The target is a bacterial HEAT repeat domain-containing protein.

Target sequence: MASLSELFSLIPDTPGPARSEAEYRFIESLTFSSSKDIVDFLDEVYVRDFPALPVWIRNLAFRLACLQEPENPVLLRKAAADLECFGPDWDVHVAELRQRAQWLESRNSDAP

Starting minibinder sequence: MSRSEYKRALELASNAVDILKEIYKILGDSADGVSLDAVKMMIKRKKRAKKEYEDAVKNGVPN

A model of the two together, with the target as the first chain:
Amino acid sequence: MASLSELFSLIPDTPGPARSEAEYRFIESLTFSSSKDIVDFLDEVYVRDFPALPVWIRNLAFRLACLQEPENPVLLRKAAADLECFGPDWDVHVAELRQRAQWLESRNSDAP
Amino acid sequence: MSRSEYKRALELASNAVDILKEIYKILGDSADGVSLDAVKMMIKRKKRAKKEYEDAVKNGVPN
């Protein structure tokens, strides 16, 4: 079974039908991937080839991972920090992620 | 795929479509036309897959 990194490496740089098909296969795999697999992939891309991953794909990946772990404030803050690097167009979503993380952290800190 | 597997697939595909639509709105407010076209095409394809999952859940497991 091809990993997210393998599928992503198959996406051509040149726009066209081949790129569209490869992107679809990657996004389909991403859709069904666990949060752990997604985060591992994002960490690998960050280290190896940060500029190669389009912002919209990073946003999709982080949001899918966060949906699978909706009560994990560490993951939510990681996603927010990543999106913040890509300019103010994402600020609303950054704020939403940080609000949710803060709420979860407050709830957890009230426990004995 | 069993019916419960199609329900999970529907949930996951729906999540992806919803997020892609939000991304499309954000990119529509920016100057990145190349990414906008890619996201639009992806939404179209994922909606088709989602529809197939919906039909499987409602009407039974397809081939």
């Amino acid at each position: 079974m091809a990993s997210l990194s393998e599928l992503f490496s198959l996406i051509p740089d040149t726009p066209g039908p081949a790129r569209s098909e490869a992107e679809y296969r990657f996004i389909e795999s991403l859709t069904f991937s666990s949060s752990k697999d997604i985060v591992d992939f994002l960490d690998e891309v960050y280290v190896r080839d940060f500029p190669a991953l389009p912002v919209w794909i990073r946003n999709l990946a982080f949001r899918l991972a966060c949906l699978q772990e909706p009560e994990n404030p560490v993951l939510l803050r990681k996603a927010a920090a990543d999106l913040e690097c890509f300019g103010p167009d994402w600020d609303v979503h950054v704020a939403e992620l940080r609000q949710r993380a803060q709420w979860l952290e407050s709830r957890n800190s009230d426990a004995p | 795929m069993s019916r419960s597997e199609y329900k999970r697939a529907l949930e996951l595909a729906s999540n992806a479509v919803d997020i892609l639509k939000e991304i499309y709105k954000i990119l529509g407010d920016s100057a990145d036309g190349v990414s906008l076209d890619a996201v639009k095409m992806m939404i179209k394809r994922k909606k088709r897959a989602k529809k197939e999952y919906e039909d499987a859940v409602k009407n039974g497991v397809p081939n």

All structures and outcomes described here were computed, and none was measured.

The first round changed isoleucine 23 to methionine in the binder's first helix, and the design ranked far worse. Ile23 had packed against the target's Trp56, Asn59, Leu60 and Trp90, whereas the mutant could not be placed on the target with confidence. Both side chains are hydrophobic, so the site probably depended on isoleucine's compact, branched shape.

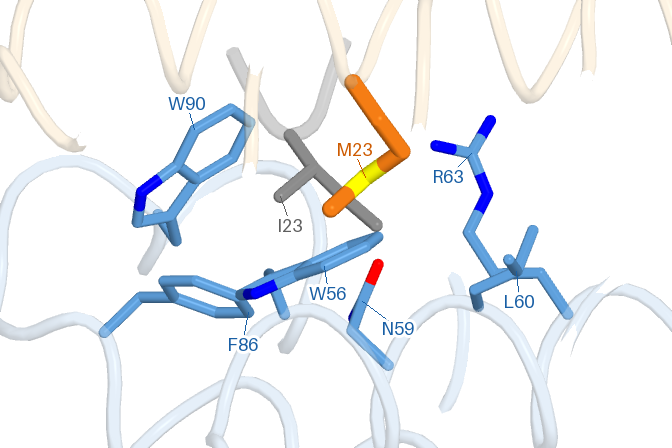
Isoleucine 23 to methionine, with the old side chain gray, the new one orange and target residues, including Trp56, Leu60 and Trp90, blue. The close-ups each come from a single predicted structure, whose polar contacts are dashed; the text counts only contacts that most of the models share.

Mutating serine 35 to alanine, in the loop between the binder's helices, gave a design that ranked worse. Serine had only grazed the target's Trp56, and alanine packed against it, but the binder shifted. New contacts formed with the target's Tyr24, Glu28 and Leu67, while the first helix lost packing on Phe32, Trp56 and Leu60, apparently a poor exchange.

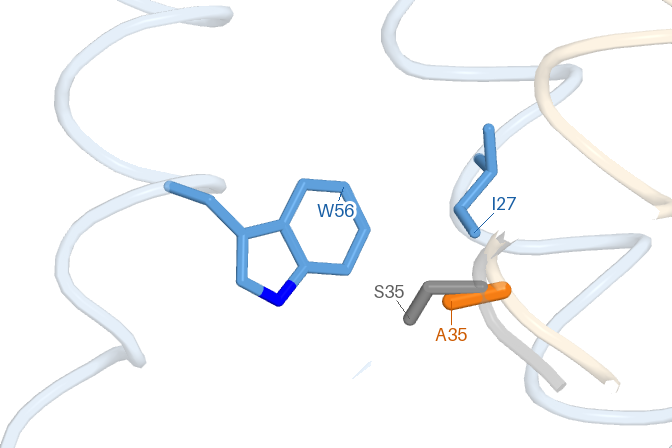
Serine 35 to alanine near the target's Ile27 and Trp56, with the old binder superimposed on the new pose.

With lysine 46 changed to isoleucine in the second helix, the binder ranked better. Lysine's hydrogen bond to the target's Thr31 gave way to glancing contacts with Tyr24, Ile27 and Thr31. The benefit may have arisen in the first helix, where Leu12, Ala13 and Ile19 gained packing on the target's Gln68, Phe32 and Leu67, respectively. This design became the parent sequence.

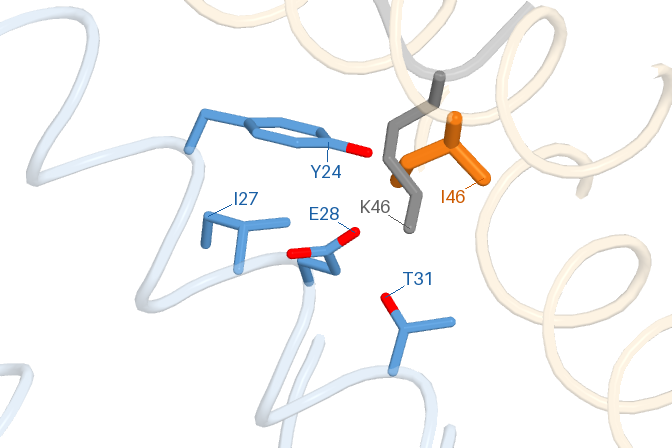
Lysine 46 to isoleucine beside the target's Tyr24, Ile27, Glu28 and Thr31.

Round four shortened isoleucine 43 to valine, also in the second helix, and the result ranked far better. Neither residue made steady contact with the target, but the pose shifted. The binder's Leu20 now packed on the target's Ile27, its Leu27 reached Val55, and its Ser35 formed a hydrogen bond to Ser20, while some packing on Phe32, Leu67 and Trp90 was lost. The smaller side chain may have let the binder's helices settle differently. Val43 was carried forward.

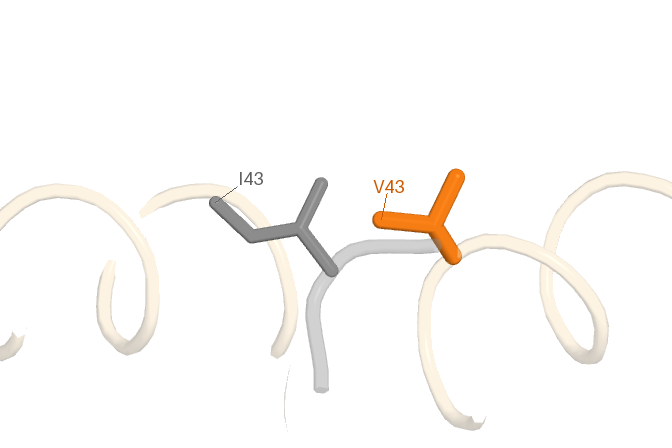
Isoleucine 43 to valine, with no target residue near enough to draw.

Changing serine 2 to lysine left the ranking about the same. This position at the binder's amino terminus had no lasting contact with the target in either form, and the mutation was not kept.

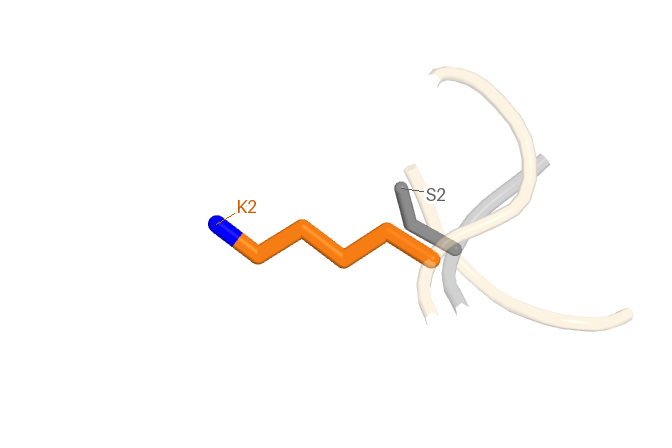
Serine 2 to lysine, with no target residue in range.

Two mutations together, aspartate 32 to valine in the loop and methionine 41 to threonine in the second helix, ranked far worse. Asp32 had packed on the target's Val55 and made a backbone hydrogen bond with Trp56, while Met41 had lain across Ser20, Glu21 and Tyr24. Neither replacement held a steady contact, and interactions with the target's Glu23 and Glu28 were lost elsewhere. Either mutation, or both, could have been responsible.

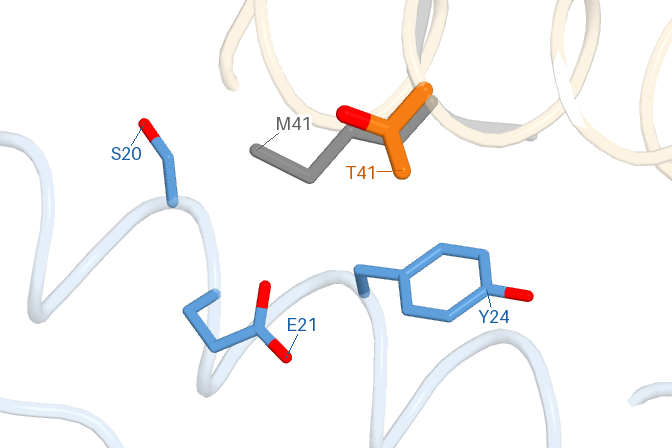
Methionine 41 to threonine beside the target's Ser20, Glu21 and Tyr24.

Round seven combined serine 2 to lysine with isoleucine 46 to lysine, and the design ranked better, becoming the parent sequence. Neither position touched the target steadily before or after, so the contacts did not explain the gain. Since Lys2 alone had made little difference, the restored Lys46 was the likelier contributor, alone or with Lys2. The preference at position 46 seemed to depend on the surrounding sequence and pose.

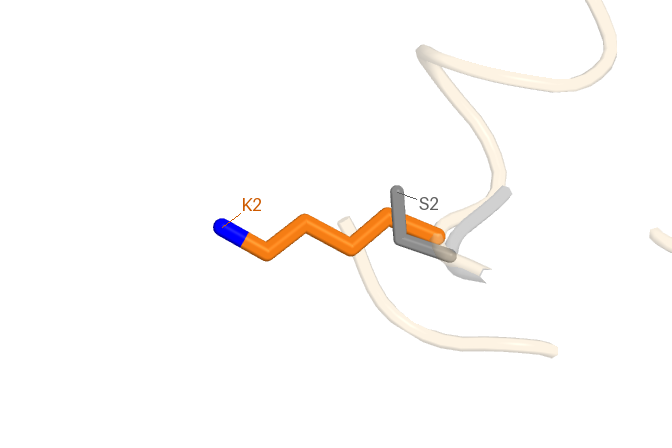
Serine 2 to lysine, with no target residue close enough to show.

The ranking hardly moved when arginine 48, in the second helix, was mutated to lysine. Arginine had formed a salt bridge with the target's Glu28, and lysine made no steady contact. That bridge therefore seemed dispensable, although the parent sequence retained Arg48.

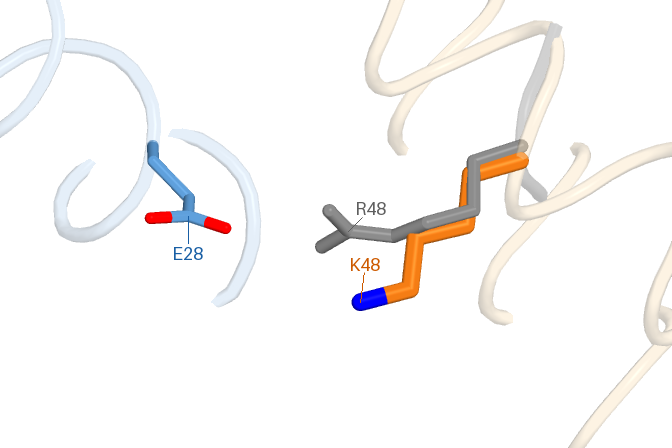
Arginine 48 to lysine near the target's Glu28.

Serine 4 to lysine and alanine 13 to leucine, both in the first helix, together ranked about level with the parent sequence and were not adopted. Position 4 stayed clear of the target. Leu13 packed on the target's Thr31 and Phe32, which alanine had only brushed, but gains here and nearby may have been offset as the binder's Leu12, Met42 and Arg45 each gave up some packing.

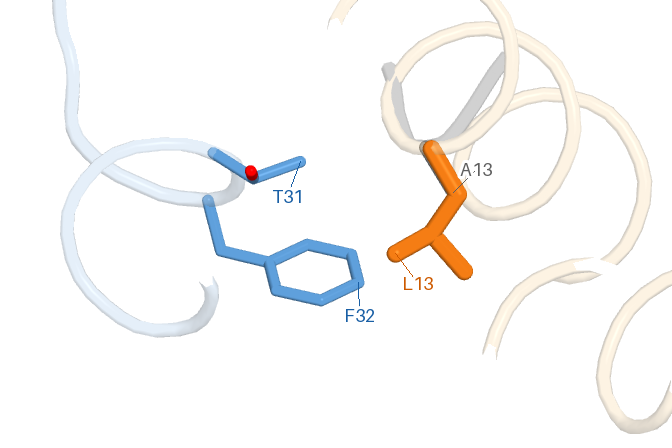
Alanine 13 to leucine beside the target's Thr31 and Phe32.

In round ten, the loop mutations alanine 31 to aspartate and aspartate 32 to valine ranked far worse. Position 31 traded a faint contact with the target's Arg19 for one with Trp56. Val32 packed on Trp56 but lacked aspartate's backbone hydrogen bond to it and the contact with Val55. Despite some new packing elsewhere, the binder's Ser35 lost its hydrogen bonds to the target's Ser20 and Glu23. Both designs containing Val32 had now fared badly, suggesting that aspartate helped shape the loop, though this mutation was never tested alone.

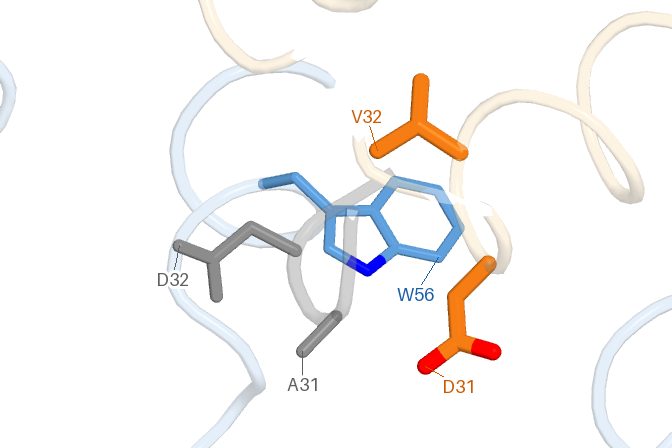
Alanine 31 to aspartate and aspartate 32 to valine near the target's Trp56, with the old binder superimposed on the new pose.

A binder with leucine 20 changed to lysine ranked far worse. Leu20, in the first helix, had nestled against the target's Ile27 and Leu60, and the mutant yielded no reliable model of the complex. Burying a charge between these hydrophobic side chains was probably too costly.

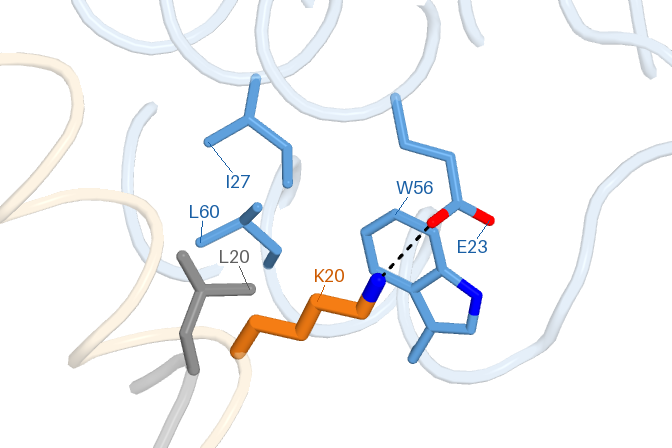
Leucine 20 to lysine among the target's Glu23, Ile27, Trp56 and Leu60.

Alanine 31 to serine made no appreciable difference to the ranking and was set aside. A passing contact with the target's Arg19 became an equally light one with Pro54, consistent with a loop position at the margin of the interface.

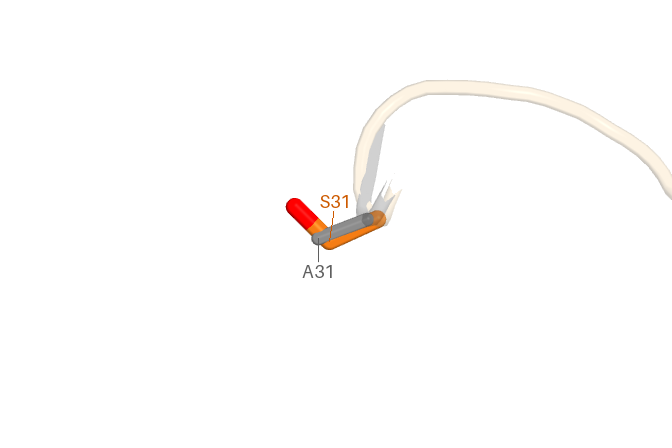
Alanine 31 to serine, with no target residue near enough to draw.

Enlarging alanine 9 to valine in the first helix also left the design level with the parent sequence, which stayed in place. Valine packed on the target's Phe32, which alanine had scarcely reached. As with Leu13, covering more of this aromatic ring brought no predicted advantage.

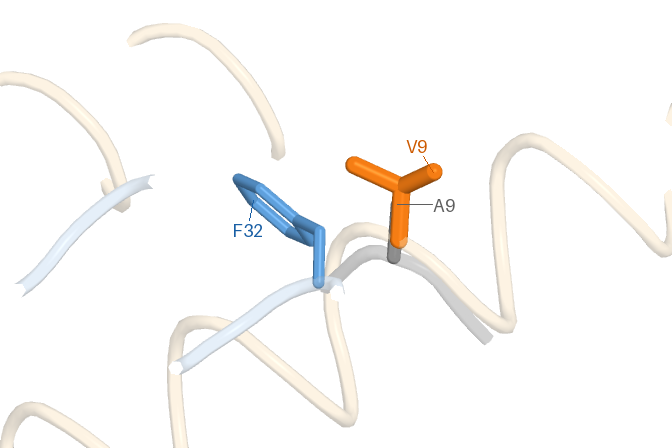
Alanine 9 to valine beside the target's Phe32.

Round fourteen mutated arginine 45 to valine in the second helix, and the design ranked about the same. Valine preserved the packing on the target's Tyr24 and Phe32 but could not form arginine's salt bridge with Glu28. A new backbone hydrogen bond from the binder's Gly33 to the target's Trp56, and packing of Met42 on the target's Glu28, may have compensated. Arg45 was retained.

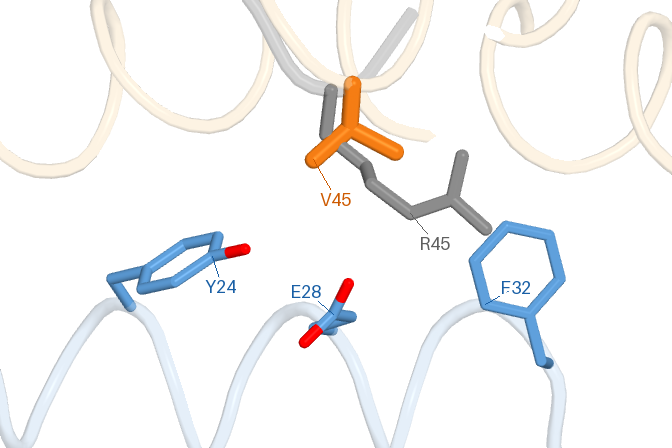
Arginine 45 to valine beside the target's Tyr24, Glu28 and Phe32.

When leucine 20 was changed to glutamine, the design ranked worse. Glutamine still packed on the target's Ile27 and Leu60, although the binder's Ala38 lost contact with the target's Glu23. A neutral amide was tolerated better than lysine had been, but both results suggested that polar groups were ill suited to this hydrophobic site.

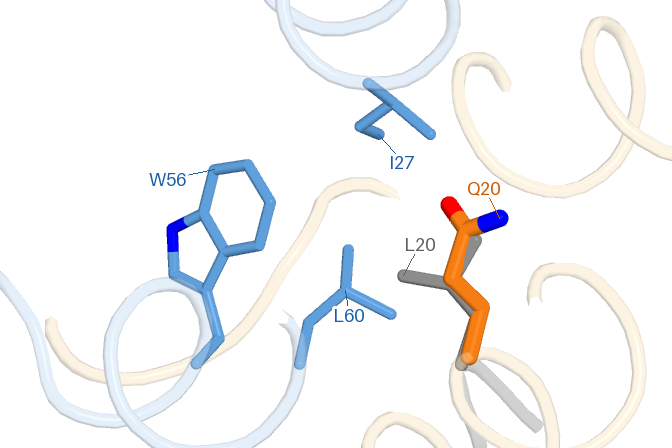
Leucine 20 to glutamine beside the target's Ile27, Trp56 and Leu60.

Isoleucine 23 to phenylalanine ranked worse than the parent sequence. The ring kept the contacts with the target's Trp56, Asn59 and Leu60 and added Trp90. However, the binder's Leu27 and Asp32 both left the target's Val55, and Asp32 lost its backbone hydrogen bond with Trp56. The bulkier residue probably displaced its neighbors, reinforcing the inference from methionine that shape mattered here.

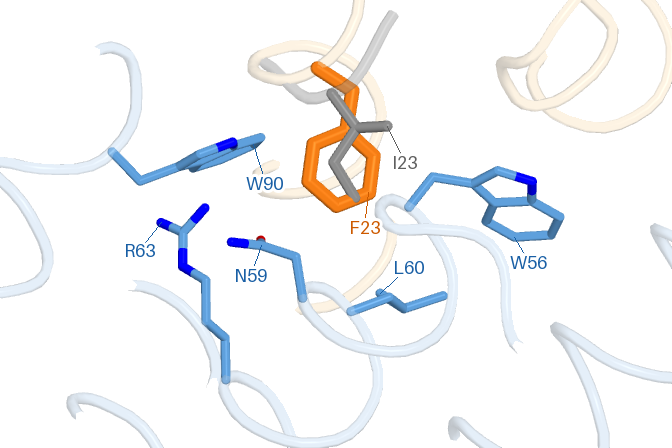
Isoleucine 23 to phenylalanine among the target's Trp56, Asn59, Leu60 and Trp90.

Pairing asparagine 15 to tyrosine with methionine 41 to tryptophan produced no real change in rank, and neither was kept. In the first helix, Tyr15 packed on the target's Leu67 as asparagine had. In the second, Trp41 covered the same Ser20, Glu21 and Tyr24 as methionine. Both sites apparently had room for an aromatic ring, but neither gained a new partner.

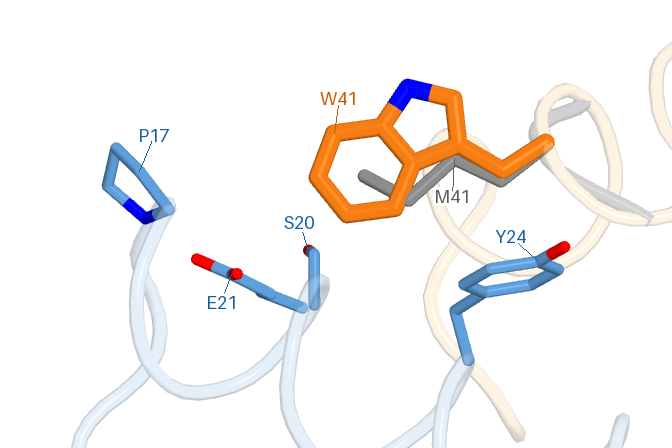
Methionine 41 to tryptophan near the target's Pro17, Ser20, Glu21 and Tyr24.

The conservative mutations isoleucine 19 to leucine and arginine 45 to lysine together ranked on a par with the parent sequence and did not replace it. Leu19 kept the first helix's packing on the target's Leu60, Arg63 and Leu64 and added Leu67. Lys45 maintained the contacts with Tyr24 and Phe32 and the salt bridge with Glu28, while the binder's Arg48 exchanged its own bridge for a hydrogen bond to the target's Tyr24. The chemistry of both sites was largely preserved.

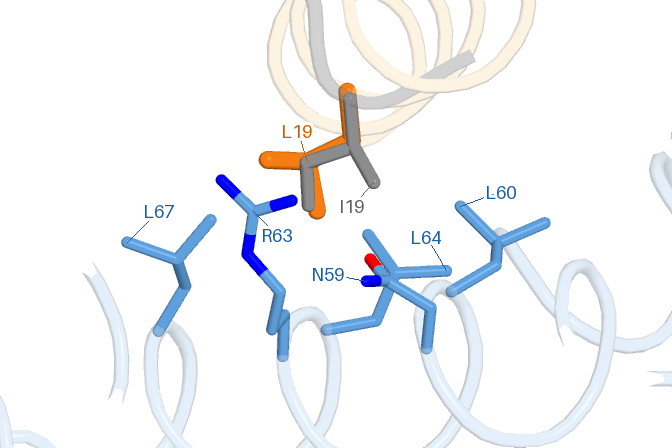
Isoleucine 19 to leucine beside the target's Leu60, Arg63, Leu64 and Leu67.

Leucine 20 to lysine combined with leucine 27 to isoleucine ranked far worse. In the parent sequence, Leu20 had packed on the target's Ile27 and Leu60, and Leu27, further along the first helix, on Val55 and Trp90. The mutant had no dependable pose. Lys20 alone had done the same, so little could be concluded about isoleucine at position 27.

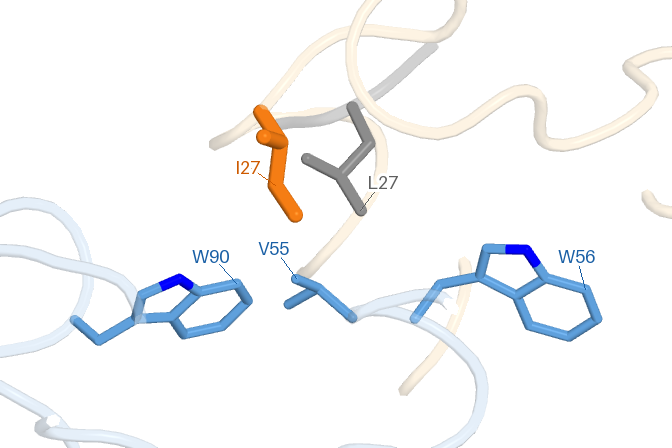
Leucine 27 to isoleucine near the target's Val55, Trp56 and Trp90.

The best design overall was the one from round seven, which ranked far better than the start and had a confidently predicted interface. With position 46 back to lysine, it differed from the start only by serine 2 to lysine and isoleucine 43 to valine, neither in steady contact with the target.

Final sequence: MKRSEYKRALELASNAVDILKEIYKILGDSADGVSLDAVKMMVKRKKRAKKEYEDAVKNGVPN

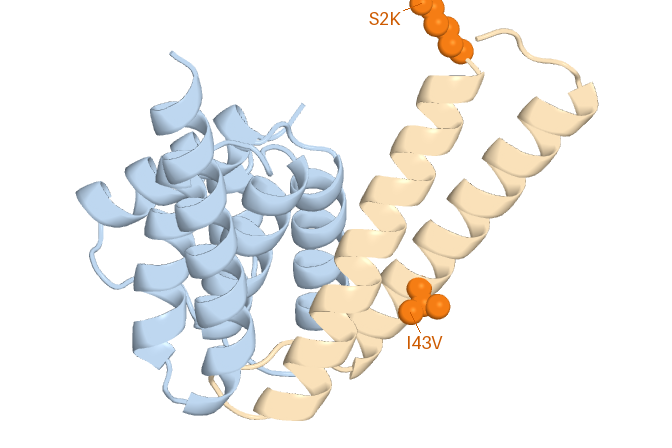
The final complex, with the target pale blue, the binder pale orange and side chains that differ from the start as orange spheres.

For this target, the predictions favored a hydrophobic face on the binder's first helix, with Ile19, Leu20, Ile23, Ile26 and Leu27 covering the target's Ile27, Val55, Trp56, Leu60, Leu64 and Trp90. Position 20 did best with leucine and position 23 with isoleucine. Alongside them, the binder's Glu22 paired with the target's Arg63, though it was never varied.

In the loop, the models favored keeping Asp32, whose backbone bonded to the target's Trp56, and Ser35, which bonded to Ser20 and Glu23. On the second helix, Met41, Met42 and Arg45 covered the target's Tyr24, with latitude at positions 41 and 45, and valine at position 43 improved the ranking indirectly. Extra bulk near the target's Phe32 offered no predicted gain, and the individual salt bridges to Glu28 appeared optional. The predictions argued against polar or charged residues at binder position 20, longer or bulkier ones at 23, and mutations that disturbed the loop's hydrogen bonds.